Side-chain changes in a minibinder against arsenate reductase ArsC

The target was the arsenate reductase ArsC from Gammaproteobacteria: MKILFVCAGNHCSSILSEAITNFADDPRLQAASVASQDRCEVHPLSLQFLQQAGIPTGNLKSQSWDELTNFHPDVVMAVNQSVDENSYPHWLDNSIKLRWNLDDPSSKQGSALQIKVAFLACLNDILCRTHEILDLDLENLTPDALKHAFMELGAEV

The starting binder was: SVEELLEINEENQDEFMELLAEIAGQGVDLNNDEDFENMTPMQRMTVKLFKMRIDAFKEAAEAEGIDEDAMEEILEMMERLIGLLQ

This is the structural model for those sequences.
């Protein structure tokens, strides 16, 4: 099963989601991420905290829609509320569209420690969600059953 | 602050502790480097994130000047949870 994580700049929440999901190293689940708006540089703290968690970061980059036309996701997961689903290209028309409303740690203002706490909370949230997905019978679910299962785990339409 | 750390972790604490308990049920020592290298990627991420949360808690306590004895009691409770997972 393939998940495409979407956020506006593909610099934080969607990068974190891709990195954690793929690091689980389960052949039933593969992830990529994309910017719904213009690409940008991956947030330095996204890379720093992933590295501290022991997750490789060398292949993480902000990507445009055109770079992912061969990925063929089963699920398109918007990872925050800023994502406009009307911006999705037509080659995604048959993909399941869902939403994780993650708190975006890159928008957190405050001390360095407050920002660190926001990143750790986001990483922990993604880890728990990934674990729940991997407990599903991913190879035997129909598209409708898969959508329902994700919604039971807290994804939104 | 320490209070902010405790509040932020409350919603996910039970689910996260269940992940740690699964690791401990497999007989893995969270403080042994060889056992850590033998963990699955999910287990390693879980342990690393837990340790990063403990480190953030220590940073917050130091910044607020929390008493060393009180801080040691809290850290010992967290370490006993890890030890129960051994």
């Amino acid at each position: 099963m393939k998940i495409l994580f979407v956020c506006a700049g593909n610099h934080c929440s969607s990068i974190l989601s891709e990195a954690i999901t793929n690091f689980a190293d389960d052949p039933r689940l593969q992830a990529a991420s994309v910017a719904s708006q213009d690409r940008c540089e991956v947030h330095p703290l996204s890379l720093q905290f992933l590295q501290q968690a022991g997750i490789p970061t060398g292949n993480l980059k902000s990507q445009s829609w055109d770079e992912l036309t061969n990925f063929h996701p089963d699920v398109v997961m918007a990872v925050n509320q800023s994502v406009d689903e009307n911006s999705y290209p037509h080659w995604l028309d048959n993909s399941i569209k869902l939403r994780w409303n993650l708190d975006d740690p890159s928008s957190k203002q405050g001390s360095a420690l407050q920002i660190k706490v926001a990143f750790l909370a986001c990483l922990n949230d993604i880890l728990c969600r990934t674990h729940e997905i991997l407990d599903l019978d991913l190879e035997n679910l129909t598209p409708d059953a898969l959508k329902h299962a994700f919604m039971e785990l807290g994804a939104e339409v | 602050s320490v209070e902010e750390l405790l509040e932020i972790n409350e919603e996910n604490q039970d689910e996260f502790m269940e992940l740690l308990a699964e690791i401990a049920g497999q007989g893995v020592d969270l403080n042994n480097d060889e056992d850590f290298e033998n963990m699955t990627p999910m287990q390693r991420m879980t342990v690393k994130l837990f340790k990063m949360r403990i480190d953030a808690f220590k940073e917050a306590a130091e910044a607020e000047g929390i008493d060393e004895d009180a801080m040691e009691e809290i850290l010992e409770m967290m370490e006993r949870l890890i030890g129960l997972l051994q």

All structures and effects on binding described here came from computation rather than experiment.

The first design changed the binder's Glu15 to Arg, Val28 to Pro and Arg44 to Lys, and computed binding stayed about level. Arg15 replaced a like-charge approach to the target's Glu132 with a salt bridge, while Pro28 and Lys44 made no lasting contact. The starting binder remained the working design.

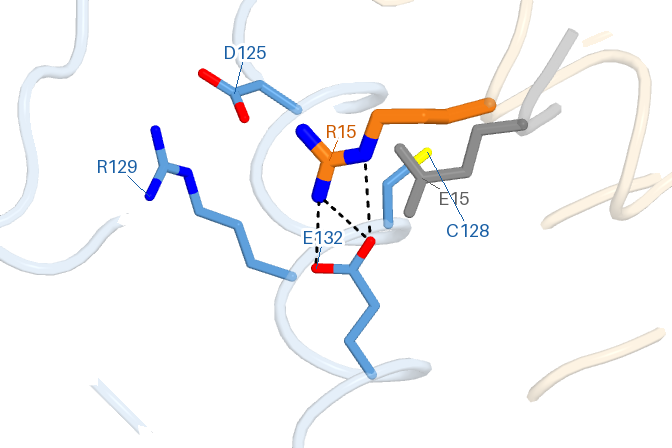
Glu15 to Arg near the target's Cys128 and Glu132, with the old side chain gray, the new one orange and target residues blue. Each close-up shows one of several predicted models, with close polar atoms joined by dashes; only those that persist from model to model count as bonds in the text.

Pairing Glu15 to Arg with Met42 to Leu also left predicted binding essentially unchanged. The salt bridge formed again, and Leu42, in the second helix, held the target's Ala24 and Leu127 but lost His131 and Leu134. Neither change was kept.

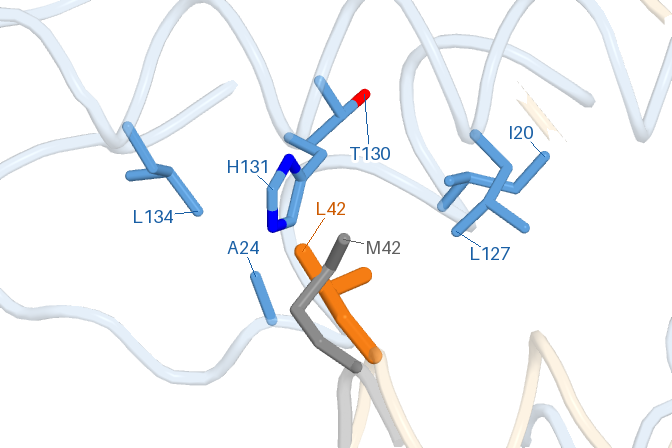
Met42 to Leu beside the target's Ala24, Leu127, His131 and Leu134.

Changing Glu3 to Phe and Lys48 to Asn was computed to be neutral. Phe3 lay outside the interface. Asn48 still rested on the target's Ala53 and added a hydrogen bond to its backbone, but the working design stood.

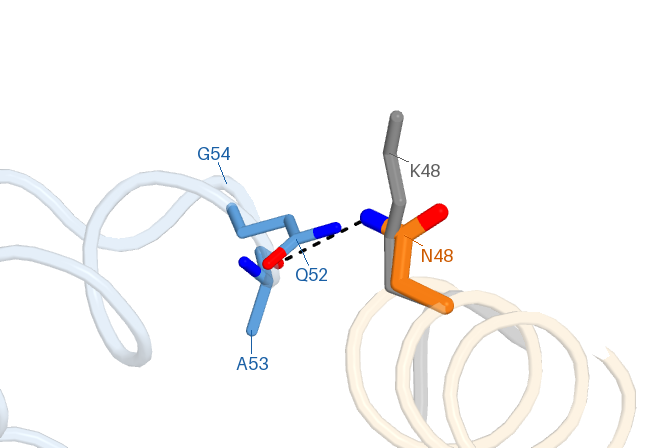
Lys48 to Asn near the target's Gln52, Ala53 and Gly54.

Met42 to Leu, Lys48 to Asn and Arg53 to Leu together gave a large predicted gain and became the working design. Leu53 gave up the arginine's hydrogen bond to the target's Asn124 but kept its contact with Leu120, a nonpolar partner suited to leucine. The binder shifted, its first helix losing contacts as Glu73 and Ile74 of the third reached the target's Val117. Since the other two changes had appeared in neutral designs, Leu53 plausibly mattered, although it was not tested alone.

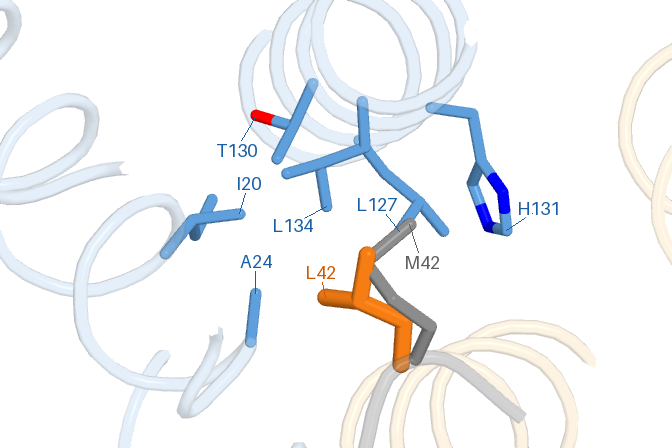
Met42 to Leu among the target's Ala24, Leu127 and His131.

With Asn12 to Gln, Met45 to Val and Ala63 to Lys, computed binding went up, and all three were carried forward. Only position 45 touched the target consistently, where valine lost Ile20 but retained Phe23, Ile55 and Leu127. A compact hydrophobic residue apparently sufficed there, though the contacts did not explain the gain.

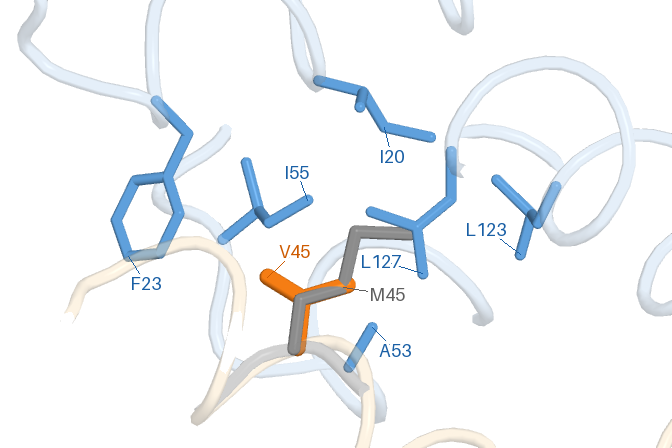
Met45 to Val beside the target's Ile20, Phe23, Ile55 and Leu127.

Reverting Leu42 to Met and Asn48 to Lys made a poorer predicted binder, which was set aside. Met42 added the target's Thr130, while Lys48 hydrogen-bonded to the backbone of the target's Gln52 instead of Ala53. The binder's Pro41, Val45 and Met52 each lost a nonpolar partner, suggesting a looser seating of the second helix.

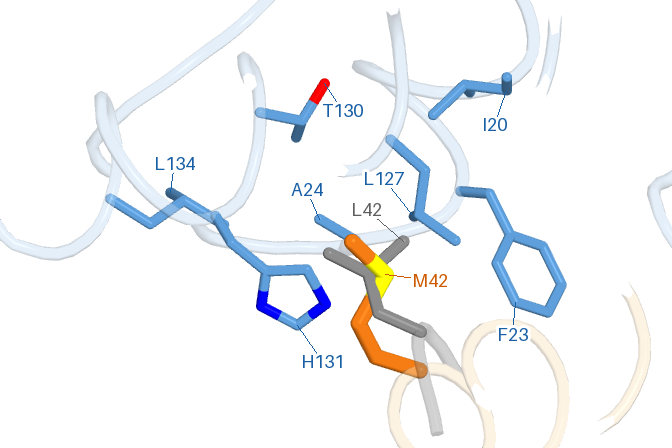
Leu42 to Met near the target's Leu127, Thr130 and His131.

Leu49 to Trp with Ala60 to Leu brought a large predicted loss, and both were dropped. Leu49 had rested on the target's Leu123, whereas tryptophan spread across Leu120, Leu123, Asn124 and Leu127 and hydrogen-bonded to the Leu120 backbone. Leu60 pressed closer to the target's Leu113. However, the binder's Leu42 and Leu84 both lost Leu127, so the indole may have disturbed its neighbors' packing.

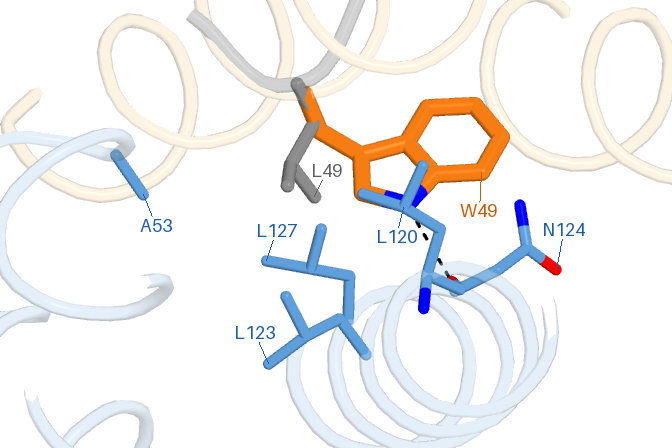
Leu49 to Trp against the target's Leu120, Leu123, Asn124 and Leu127.

Computed binding went down with Met52 to Trp, Ala60 to Glu and Ile74 to Val, and the working design was retained. Trp52 kept the target's Phe49, Gln52 and Leu120 but lost Ala53, perhaps fitting less readily than flexible methionine. Glu60 met the target's Leu113 as the binder's Glu59 left it, and the shorter Val74 only grazed Val117.

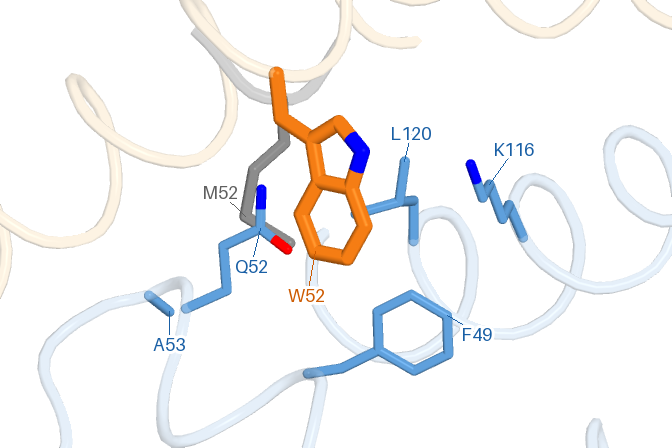
Met52 to Trp among the target's Phe49, Gln52, Ala53 and Leu120.

Ile74 to Phe and Leu81 to Asn, both in the third helix, were computed to be highly unfavorable and were discarded. Phe74 stayed on the target's Val117, and Asn81 replaced packing against Asn124 with a hydrogen bond. Meanwhile the binder's Glu73 lost Val117 and Met77 lost Leu120, nonpolar contacts that one hydrogen bond probably could not replace.

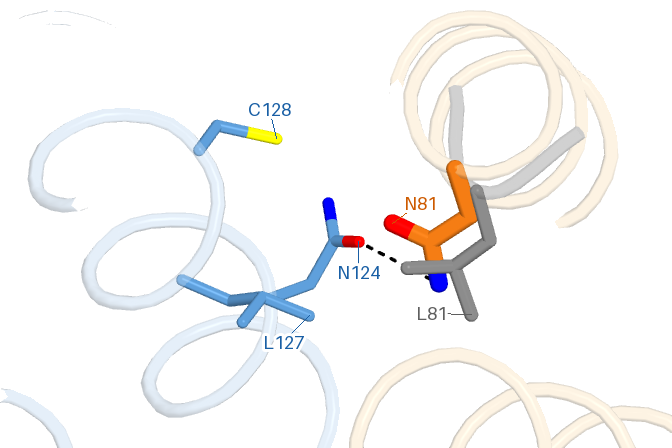
Leu81 to Asn beside the target's Asn124, Leu127 and Cys128.

The design with Arg44 to Phe, Asn48 to Thr and Ala60 to Trp was a poorer predicted binder and was not adopted. Phe44 gained packing on the target's Phe23 and Gly54, Thr48 preserved the backbone hydrogen bond to Ala53, and Trp60 lay against Leu113. The binder's Glu73 and Met77 again lost Val117 and Leu120, so the added bulk may have cost contact elsewhere.

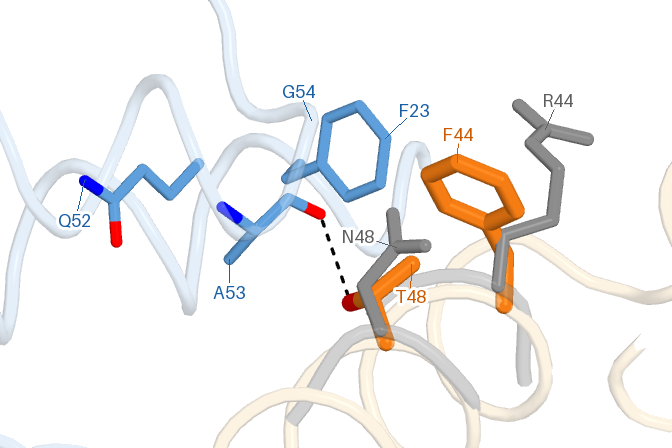
Asn48 to Thr and Arg44 to Phe near the target's Phe23, Ala53 and Gly54.

A predicted loss followed Leu49 to Ala, Asp67 to Glu and Glu73 to Tyr, none of which was kept. Ala49 still touched the target's Leu123, Glu67 made no stable contact, and Tyr73 left Val117 for Ala121 and a hydrogen bond to Asp125. The binder's Pro41, Leu42 and Ile74 each lost a nonpolar partner, suggesting a poorer overall fit.

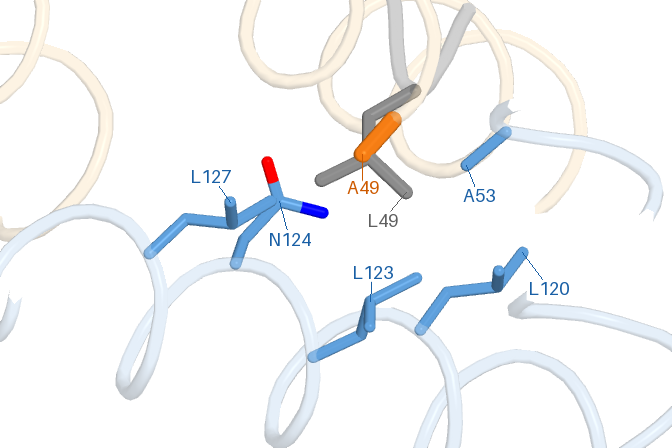
Leu49 to Ala near the target's Leu123 and Asn124.

Asp29 to Ser with Leu42 to Met made little difference to computed binding, and the working design stood. Ser29 lay in a loop outside the interface, while Met42 kept leucine's partners and added the target's Thr130. Methionine thus seemed tolerated, implicating Lys48 in the earlier loss from the double reversion.

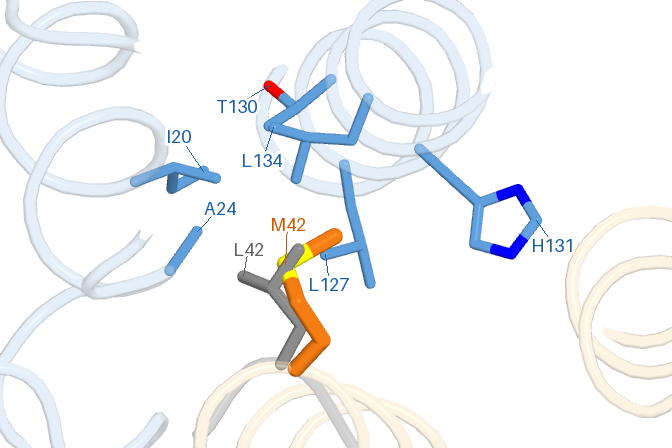
Leu42 to Met beside the target's Ala24, Leu127, Thr130 and His131.

Ile8 to Phe and Gly83 to Ala produced a predicted gain and entered the working design. Neither position contacted the target consistently before or after, and the binder's Met52 lost the target's Ala53, so the contacts offered no explanation. Alanine favors helices more than glycine does and may have steadied the third helix.

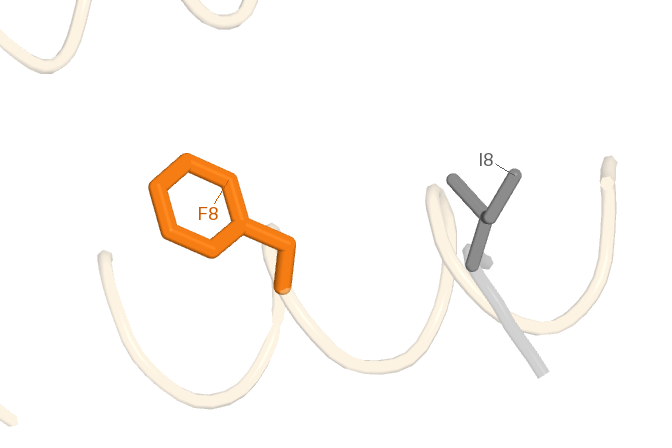
Ile8 to Phe, with the old binder laid onto the new pose and no target residue close enough to draw.

Computed binding went down sharply with Leu42 to Trp, Leu49 to Tyr and Met77 to Ala, which were rejected. Trp42 added the target's Ile20 and Thr130 and a hydrogen bond to His131, and Tyr49 reached the backbones of Leu120 and Asn124. Ala77 lost Leu120 and Ala121, however, and the binder's Pro41, Val45 and Leu81 each lost a partner. The aromatic rings may have disrupted packing while alanine left a gap.

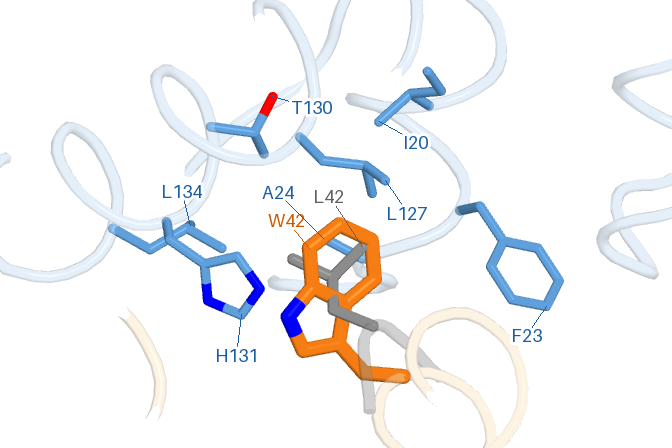
Leu42 to Trp among the target's Ile20, Ala24, Leu127, Thr130 and His131.

Met52 to Ser, Leu53 to Arg and Leu84 to Tyr made a far poorer predicted binder and went no further. Ser52 lost the target's Phe49 and Gln52, Arg53 only brushed Leu120 and Asn124, and Tyr84 gave up Leu127, Cys128 and His131. First-helix contacts appeared as third-helix contacts faded, suggesting that the earlier shift had partly reversed once this hydrophobic packing was removed.

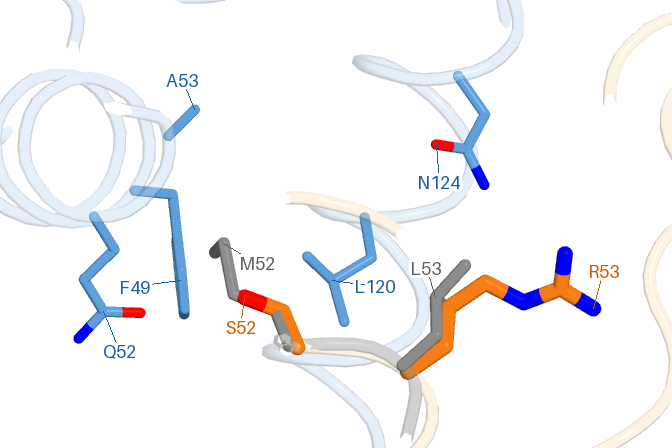
Met52 to Ser and Leu53 to Arg near the target's Phe49, Gln52, Leu120 and Asn124.

Leu42 to Met, Leu49 to Gln and Glu59 to Lys were computed to be unfavorable and were not retained. Met42 again added the target's Thr130. Gln49 traded Leu123 for contact with Leu127 and hydrogen bonds to Asn124 and the Leu120 backbone, while Lys59 left Leu113 and approached the like-charged Lys116. Polarity at a greasy site and charge repulsion were both plausible costs.

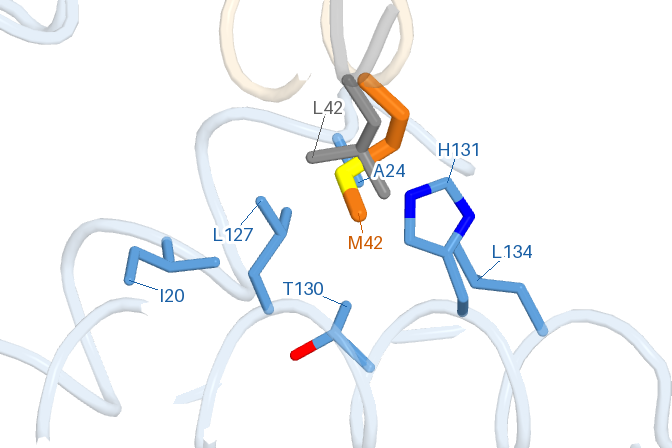
Leu42 to Met near the target's Ala24, Leu127 and Thr130.

The best design overall, a far better predicted binder than the start and with a confidently modelled interface, carried Phe8, Gln12, Leu42, Val45, Asn48, Leu53, Lys63 and Ala83: SVEELLEFNEEQQDEFMELLAEIAGQGVDLNNDEDFENMTPLQRVTVNLFKMLIDAFKEAAEKEGIDEDAMEEILEMMERLIALLQ

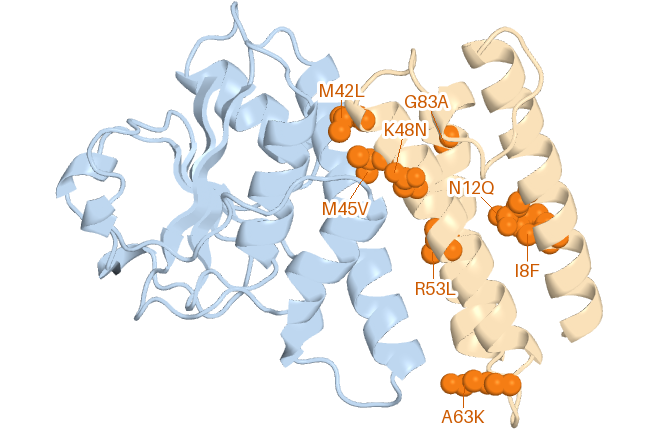
The final complex, with the target pale blue, the binder pale orange and side chains differing from the start as orange spheres.

The predictions favored a mostly aliphatic face on the binder's second and third helices. On the second, this meant Pro41, Leu or Met at 42 and Val45 over the target's Phe23, Ala24 and Leu127, followed by Leu49 on Leu123, and Met52 and Leu53 on Leu120. On the third, Ile74, Met77, Leu81 and Leu84 covered the target from Val117 to His131. The favored polar contacts included Asn48 with the target's Ala53 backbone and Arg80 with its Asp125.

Although changes came in groups, the predictions argued against aromatic residues at binder positions 42, 52, 74 and 84, any tested replacement of Leu49, enlarging Ala60, shortening Met52 or Met77, polar residues at 53 or 81, and positive charge at 59. Extra hydrogen bonds and contacts brought no predicted benefit when the surrounding hydrophobic packing was lost.